User: The target is a bacterial GIY-YIG nuclease family protein.

Target sequence: MTSGIYQLLIYLPYKVDIEIGKLGRFQFKSGYYVYTGSAMNGLESRITRHKRKQKRLHWHIDYLLEYAEIIDAVTYPTKDRLECAFNNRILLMQNCQIPVKYFGSSDCNCITHLLYFEEKPNIAP

Starting minibinder: QFSLEERVELYRRLLAELERAMEKSKKRGKGSGPANAKYYAWFLADLAQLERELEEERKREREQ

The two are predicted to dock like this:
Amino acid sequence: MTSGIYQLLIYLPYKVDIEIGKLGRFQFKSGYYVYTGSAMNGLESRITRHKRKQKRLHWHIDYLLEYAEIIDAVTYPTKDRLECAFNNRILLMQNCQIPVKYFGSSDCNCITHLLYFEEKPNIAP
Amino acid sequence: QFSLEERVELYRRLLAELERAMEKSKKRGKGSGPANAKYYAWFLADLAQLERELEEERKREREQ
Repeated sequence: MTSGIYQLLIYLPYKVDIEIGKLGRFQFKSGYYVYTGSAMNGLESRITRHKRKQKRLHWHIDYLLEYAEIIDAVTYPTKDRLECAFNNRILLMQNCQIPVKYFGSSDCNCITHLLYFEEKPNIAP
Repeated sequence: QFSLEERVELYRRLLAELERAMEKSKKRGKGSGPANAKYYAWFLADLAQLERELEEERKREREQ
């Protein structure tokens, strides 16, 4: 099993209000989202799970993915804790907006691991 | 939104954080050496491009 960091490029076709677990209820604009996560038990299996329609809701991203579509996924194999570094690379891109604070970021100093763009961003290095 | 100058400074901090993570992992004998070196090179190239963009912006400002 390959562990590491992954980033999901996600498209939300309509504005929608979503209850994100215990974090709260938020309005999400239509457009593009980039989610940064890590997988200690295999990158491929984690991404396959995120793409499934039928699953037990567990992570914050699961609630958004009930309405949004994964249109690309990028992986970075590593045994190191680099999730924040890769997230910050996206955060520093031009036109990046923060839709929800504390989304998926309980284990780091990042304000959020979900980032919004009106236009499709190029997230590959 | 971040200014170009702010993005450069924050990207420098990002590289320093990556360096610290790689060094810590190396000390534990668990590092992903070749992969981490590749990621570091990518982030370094991003910073170099941002630094050039900042210099071009400053040059335009001096020439106004």

Model: All structures and effects discussed here are computed predictions, plausible but untested by experiment.

User: How does the S25→A, S32→Q mutant compare with the starting baseline? Binder S25 hydrogen-bonds to target D80, while binder S32 rests against target T78 and bonds to the K79 backbone.

Model: Its predicted affinity falls short. A25 only grazes target D80, and Q32 finds no stable partner. Small polar side chains may suit this target loop, though neither replacement is tested alone.

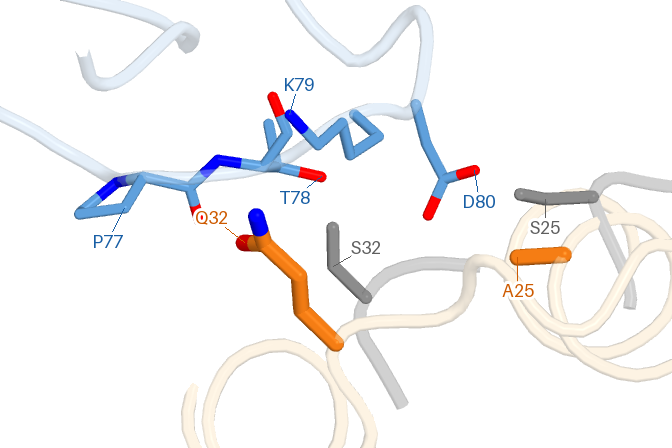
Binder S25→A and S32→Q, with old side chains gray, new ones orange, and target P77, T78, K79 and D80 blue. In every panel, a dashed line is a polar contact in that particular model; the description keeps to bonds found in a majority of the models.

User: Label L10→F with K30→L as gain, loss or neutral. Binder L10, on helix 1, touches target L92; K30, in the binder's loop, has no lasting contact.

Model: A predicted loss. F10 still meets target L92 and L30 stays free, but binder F43 loses target A85, and binder S32 trades target T78 and K79 for D80. The bulkier ring may shift how the binder sits.

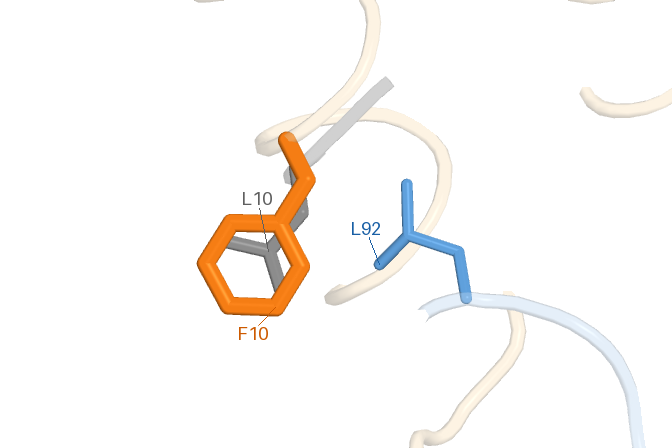
Binder L10→F beside target L92.

User: Is W42→M likely to make the binder stickier? This helix 2 tryptophan lies against target Y76 and P125.

Model: Yes, it is predicted to be stickier, and becomes the baseline. M42 keeps those partners and adds target F86 and R89, probably because a flexible nonpolar chain fits where a rigid ring cannot. Binder R7 and L14 also reach target Q94 and N88 respectively, although contacts with target T78 lapse.

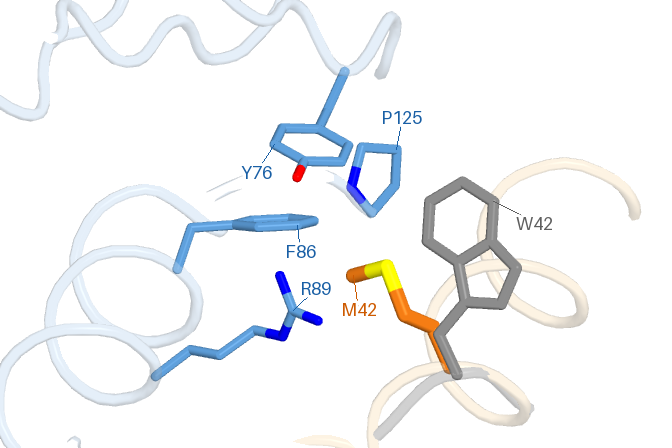
Binder W42→M among target Y76, F86, R89 and P125.

User: Judge Y11→F with A21→V: does binding drop? On helix 1, Y11 touches target L92, and A21 has no steady partner.

Model: No, modelled binding climbs, and both replacements join the baseline. F11 contacts target R89 as well as L92, and V21 reaches target L82. Binder L14 also gains target R89, and binder N36 regains its bond to target T78. Broader nonpolar contact probably helps, but the credit cannot be divided.

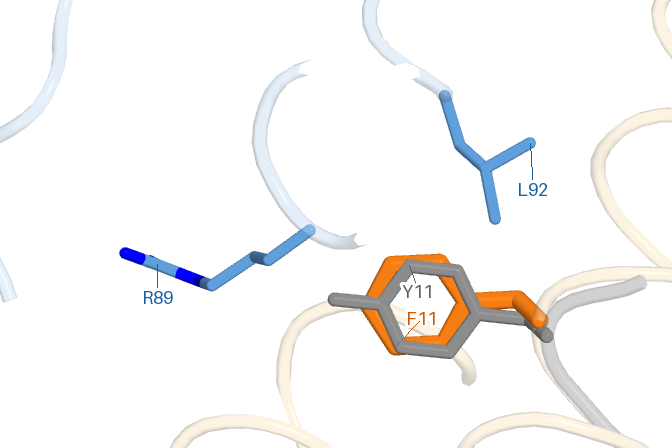
Binder Y11→F beside target R89 and L92.

User: Is F43→I an improvement? This helix 2 ring sits against A85, F86 and R89 on the target's helix.

Model: No, a predicted regression. I43 merely brushes target R89, which binder L14 no longer reaches. Isoleucine is also hydrophobic, but seems too small to fill the ring's space.

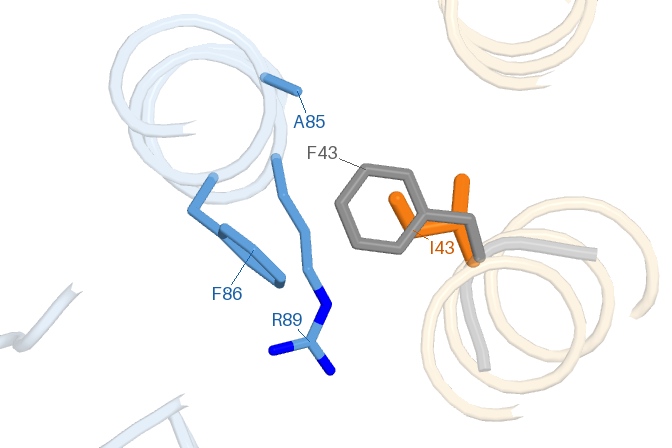
Binder F43→I with target A85, F86 and R89.

User: How does L14→V compare with the baseline? This helix 1 leucine contacts target A85, N88 and R89.

Model: Its computed affinity matches closely, so the baseline keeps leucine. V14 retains target A85 and N88, suggesting that the longer reach to R89 is dispensable.

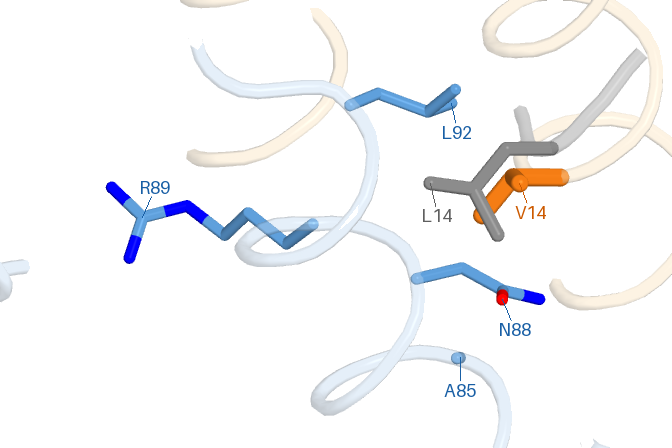
Binder L14→V with target A85, N88, R89 and L92.

User: Is R7→K with M42→E a gain, a loss or neutral? Binder R7, on helix 1, bonds to the target's L92 backbone and touches Q94. Binder M42 nestles among target Y76, F86, R89 and P125.

Model: A large predicted loss. K7 keeps the backbone bond, touches target L92 and bonds to Q94. E42 forms a salt bridge with target R89 but gives up methionine's packing. A charge in that largely nonpolar patch is the likelier cause, though it is not tested alone.

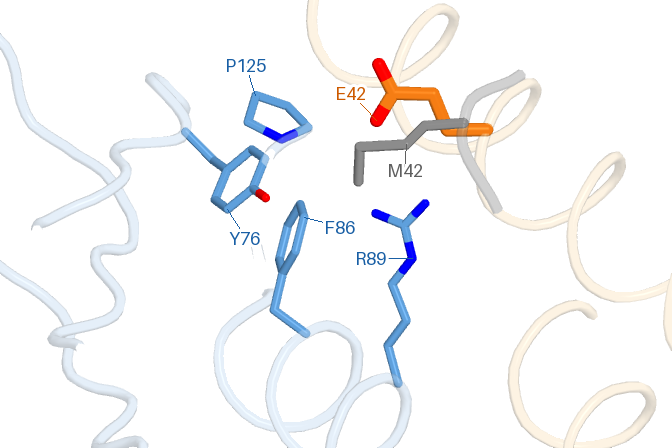
Binder M42→E among target Y76, F86, R89 and P125.

User: Is the L14→V, A35→N mutant likely to be stickier? Binder L14 meets target A85, N88 and R89, while A35, on helix 2, skims target P77.

Model: No, binding is expected to stay about the same. V14 again loses target R89. N35 bonds to the target's P77 backbone, but binder S32 and N36 lose their bonds to target K79 and T78, perhaps cancelling the benefit.

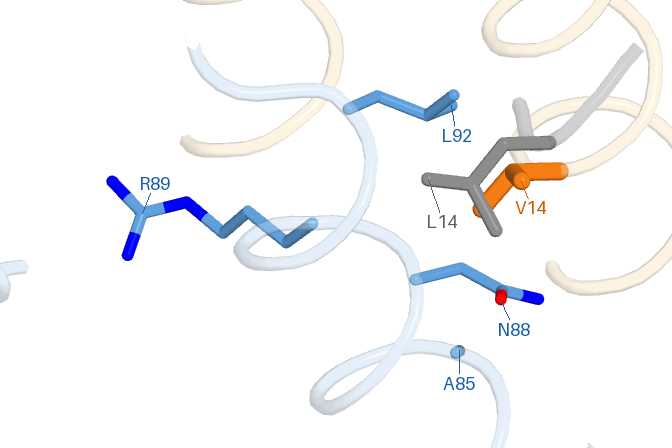
Binder L14→V near target A85, N88, R89 and L92.

User: Does binding drop with R7→Y and M42→E? In the baseline, R7 engages target L92 and Q94, and M42 meets target Y76, F86, R89 and P125.

Model: Yes, predicted binding drops sharply. The binder cannot be placed reliably, so no contacts explain it. Both mutants carrying E42 fare very poorly, which casts suspicion on glutamate without clearing Y7.

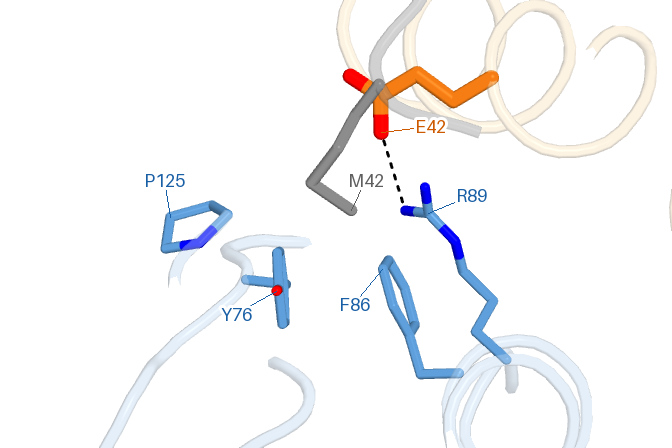
Binder M42→E with target Y76, F86, R89 and P125.

User: Does F2→S with F43→Y improve binding? F2, near the binder's N-terminus, touches target L92; binder F43 contacts target A85, F86 and R89.

Model: No, a large regression is predicted. S2 lets go of the target. Y43 still lies against target F86 and R89, and hydrogen-bonds to the backbone of A85 and F86. Those bonds may not repay the cost of burying a hydroxyl, or losing the binder's F2 ring may do the damage.

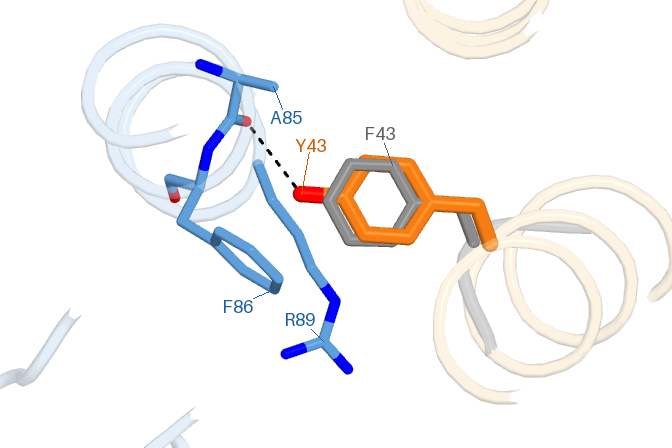
Binder F43→Y beside target A85, F86 and R89.

User: How does R58→E measure up to the baseline? This helix 2 arginine has no regular target contact.

Model: The two are close in predicted affinity. E58 also stays clear of the target, which probably explains why reversing the charge matters so little.

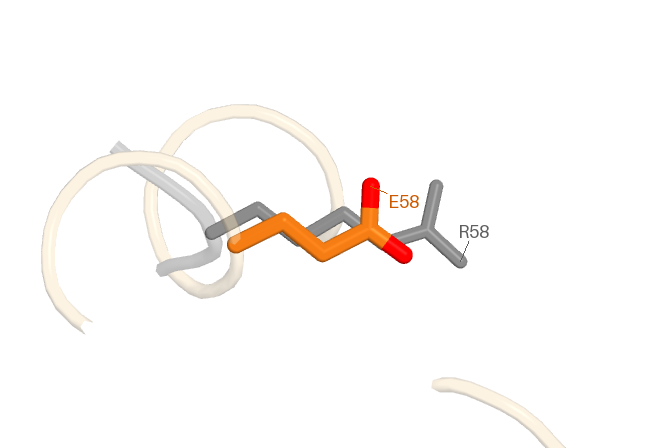
Binder R58→E, with no target residue close enough to draw.

User: Label S32→D as gain, loss or neutral. This helix 2 serine bonds to the target's K79 backbone.

Model: Neutral, by prediction. D32 keeps that bond and presses against target T78 and K79, but sits near the like charge of target D80, while binder N36 loses its bond to T78. These effects plausibly offset each other.

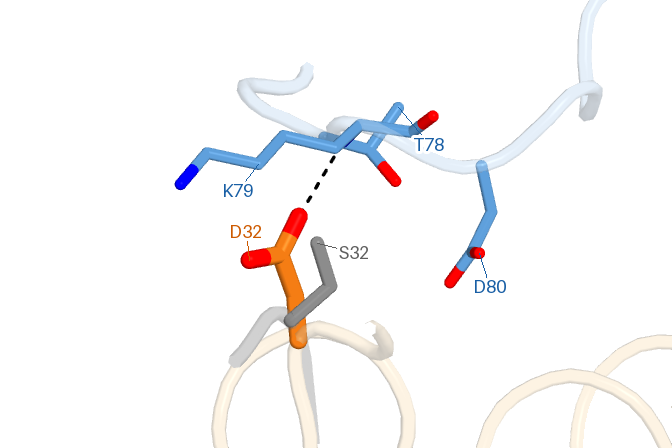
Binder S32→D with target T78, K79 and D80.

User: Would A35→N alone make the binder stickier? The alanine makes only glancing contact with target P77.

Model: No, modelled binding is essentially unchanged. N35 bonds to the target's P77 backbone, but the bonds from binder S32 and N36 to target K79 and T78 again disappear, as does binder L14's contact with target R89. The new bond seems to displace others.

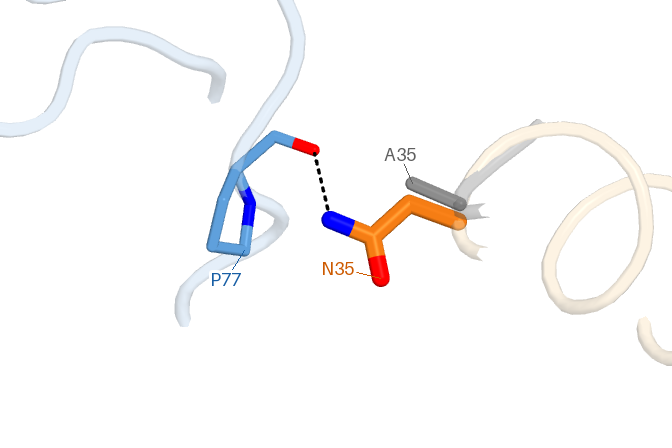
Binder A35→N beside target P77.

User: Judge F11→Q: does binding drop? The binder's ring leans on target R89 and L92.

Model: Yes, computed binding drops steeply. Q11 keeps target L92, but both it and binder L14 lose target R89. A polar amide is probably a poor substitute for a ring that can cover leucine and the hydrocarbon stretch of arginine.

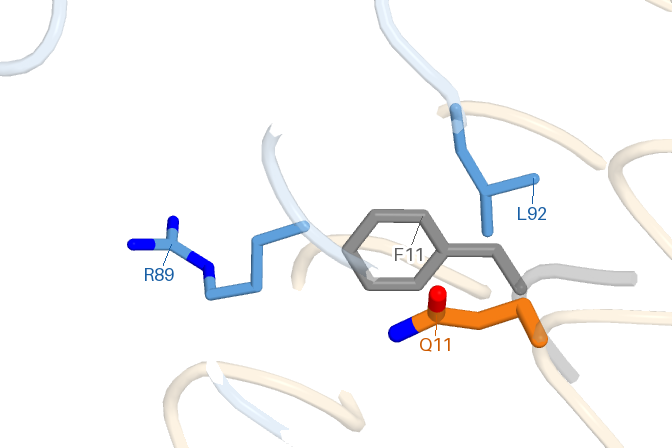
Binder F11→Q with target R89 and L92.

User: Is K27→R an improvement? This helix 1 lysine has no settled target partner.

Model: No, predicted binding is neither better nor worse. R27 keeps the charge and finds no partner either.

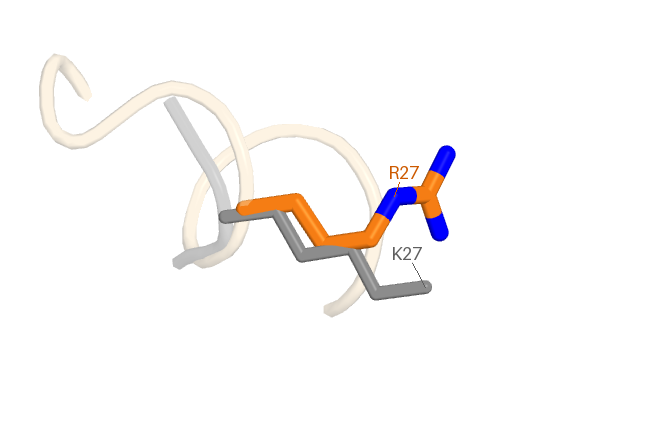
Binder K27→R, with no target residue near enough to show.

User: How does the E5→A, E57→Q mutant compare? These glutamates, on binder helices 1 and 2, make no sustained target contact.

Model: It is expected to bind much like the baseline. Neither new side chain engages the target, so these charges appear to contribute little.

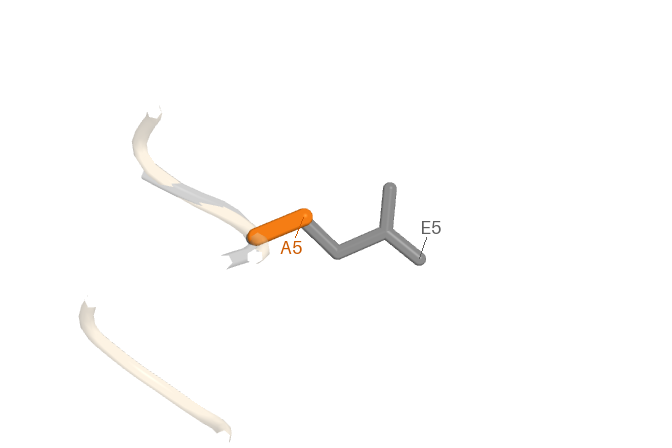
Binder E5→A, with no target residue within drawing range.

User: Which design is best overall, and what does this target want from a binder?

Model: The best carries W42→M, Y11→F and A21→V, and is predicted to bind far better than the start, with a confidently modelled interface.

Final sequence: QFSLEERVELFRRLLAELERVMEKSKKRGKGSGPANAKYYAMFLADLAQLERELEEERKREREQ

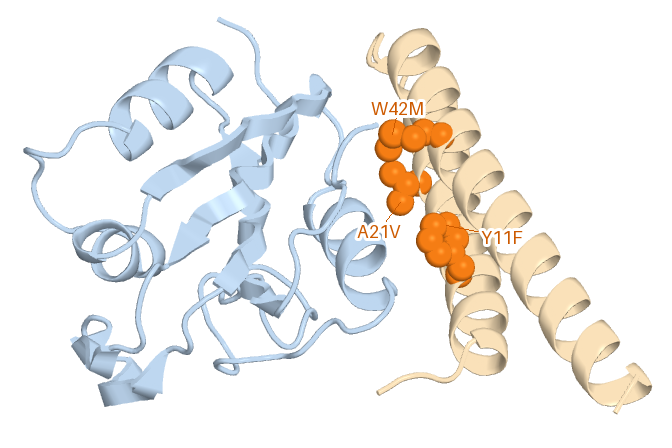
The final complex, with the target pale blue, the binder pale orange, and the side chains from Y11→F, A21→V and W42→M as orange spheres.

The predictions favor nonpolar coverage of the target's helix from A85 to L92 and its neighbours. The clearest preferences are for phenylalanine at binder position 11, against target R89 and L92; phenylalanine at 43, against target A85, F86 and R89; and flexible methionine at 42, among target Y76, F86, R89 and P125. Binder F2 and L10 also cover target L92, binder L18 and V21 cover target L82, and position 14 accepts leucine or valine.

Polar contacts border this patch. Binder S25, S32 and N36 hydrogen-bond to the target's T78–D80 loop, with aspartate tolerated at 32, and binder R7 bonds to the target's L92 backbone. Binder Y39 lies against target Y76, P77 and F86, and binder D46 forms a salt bridge with target R89, though neither is varied.

The predictions argue against glutamine at binder position 11, isoleucine at 43 and, from paired replacements only, glutamate at 42. They also disfavor the pairs S25→A with S32→Q, L10→F with K30→L, and F2→S with F43→Y. Replacements away from the interface make little difference on their own, and a new hydrogen bond or salt bridge brings no predicted gain in the mutants that give up existing contacts for it.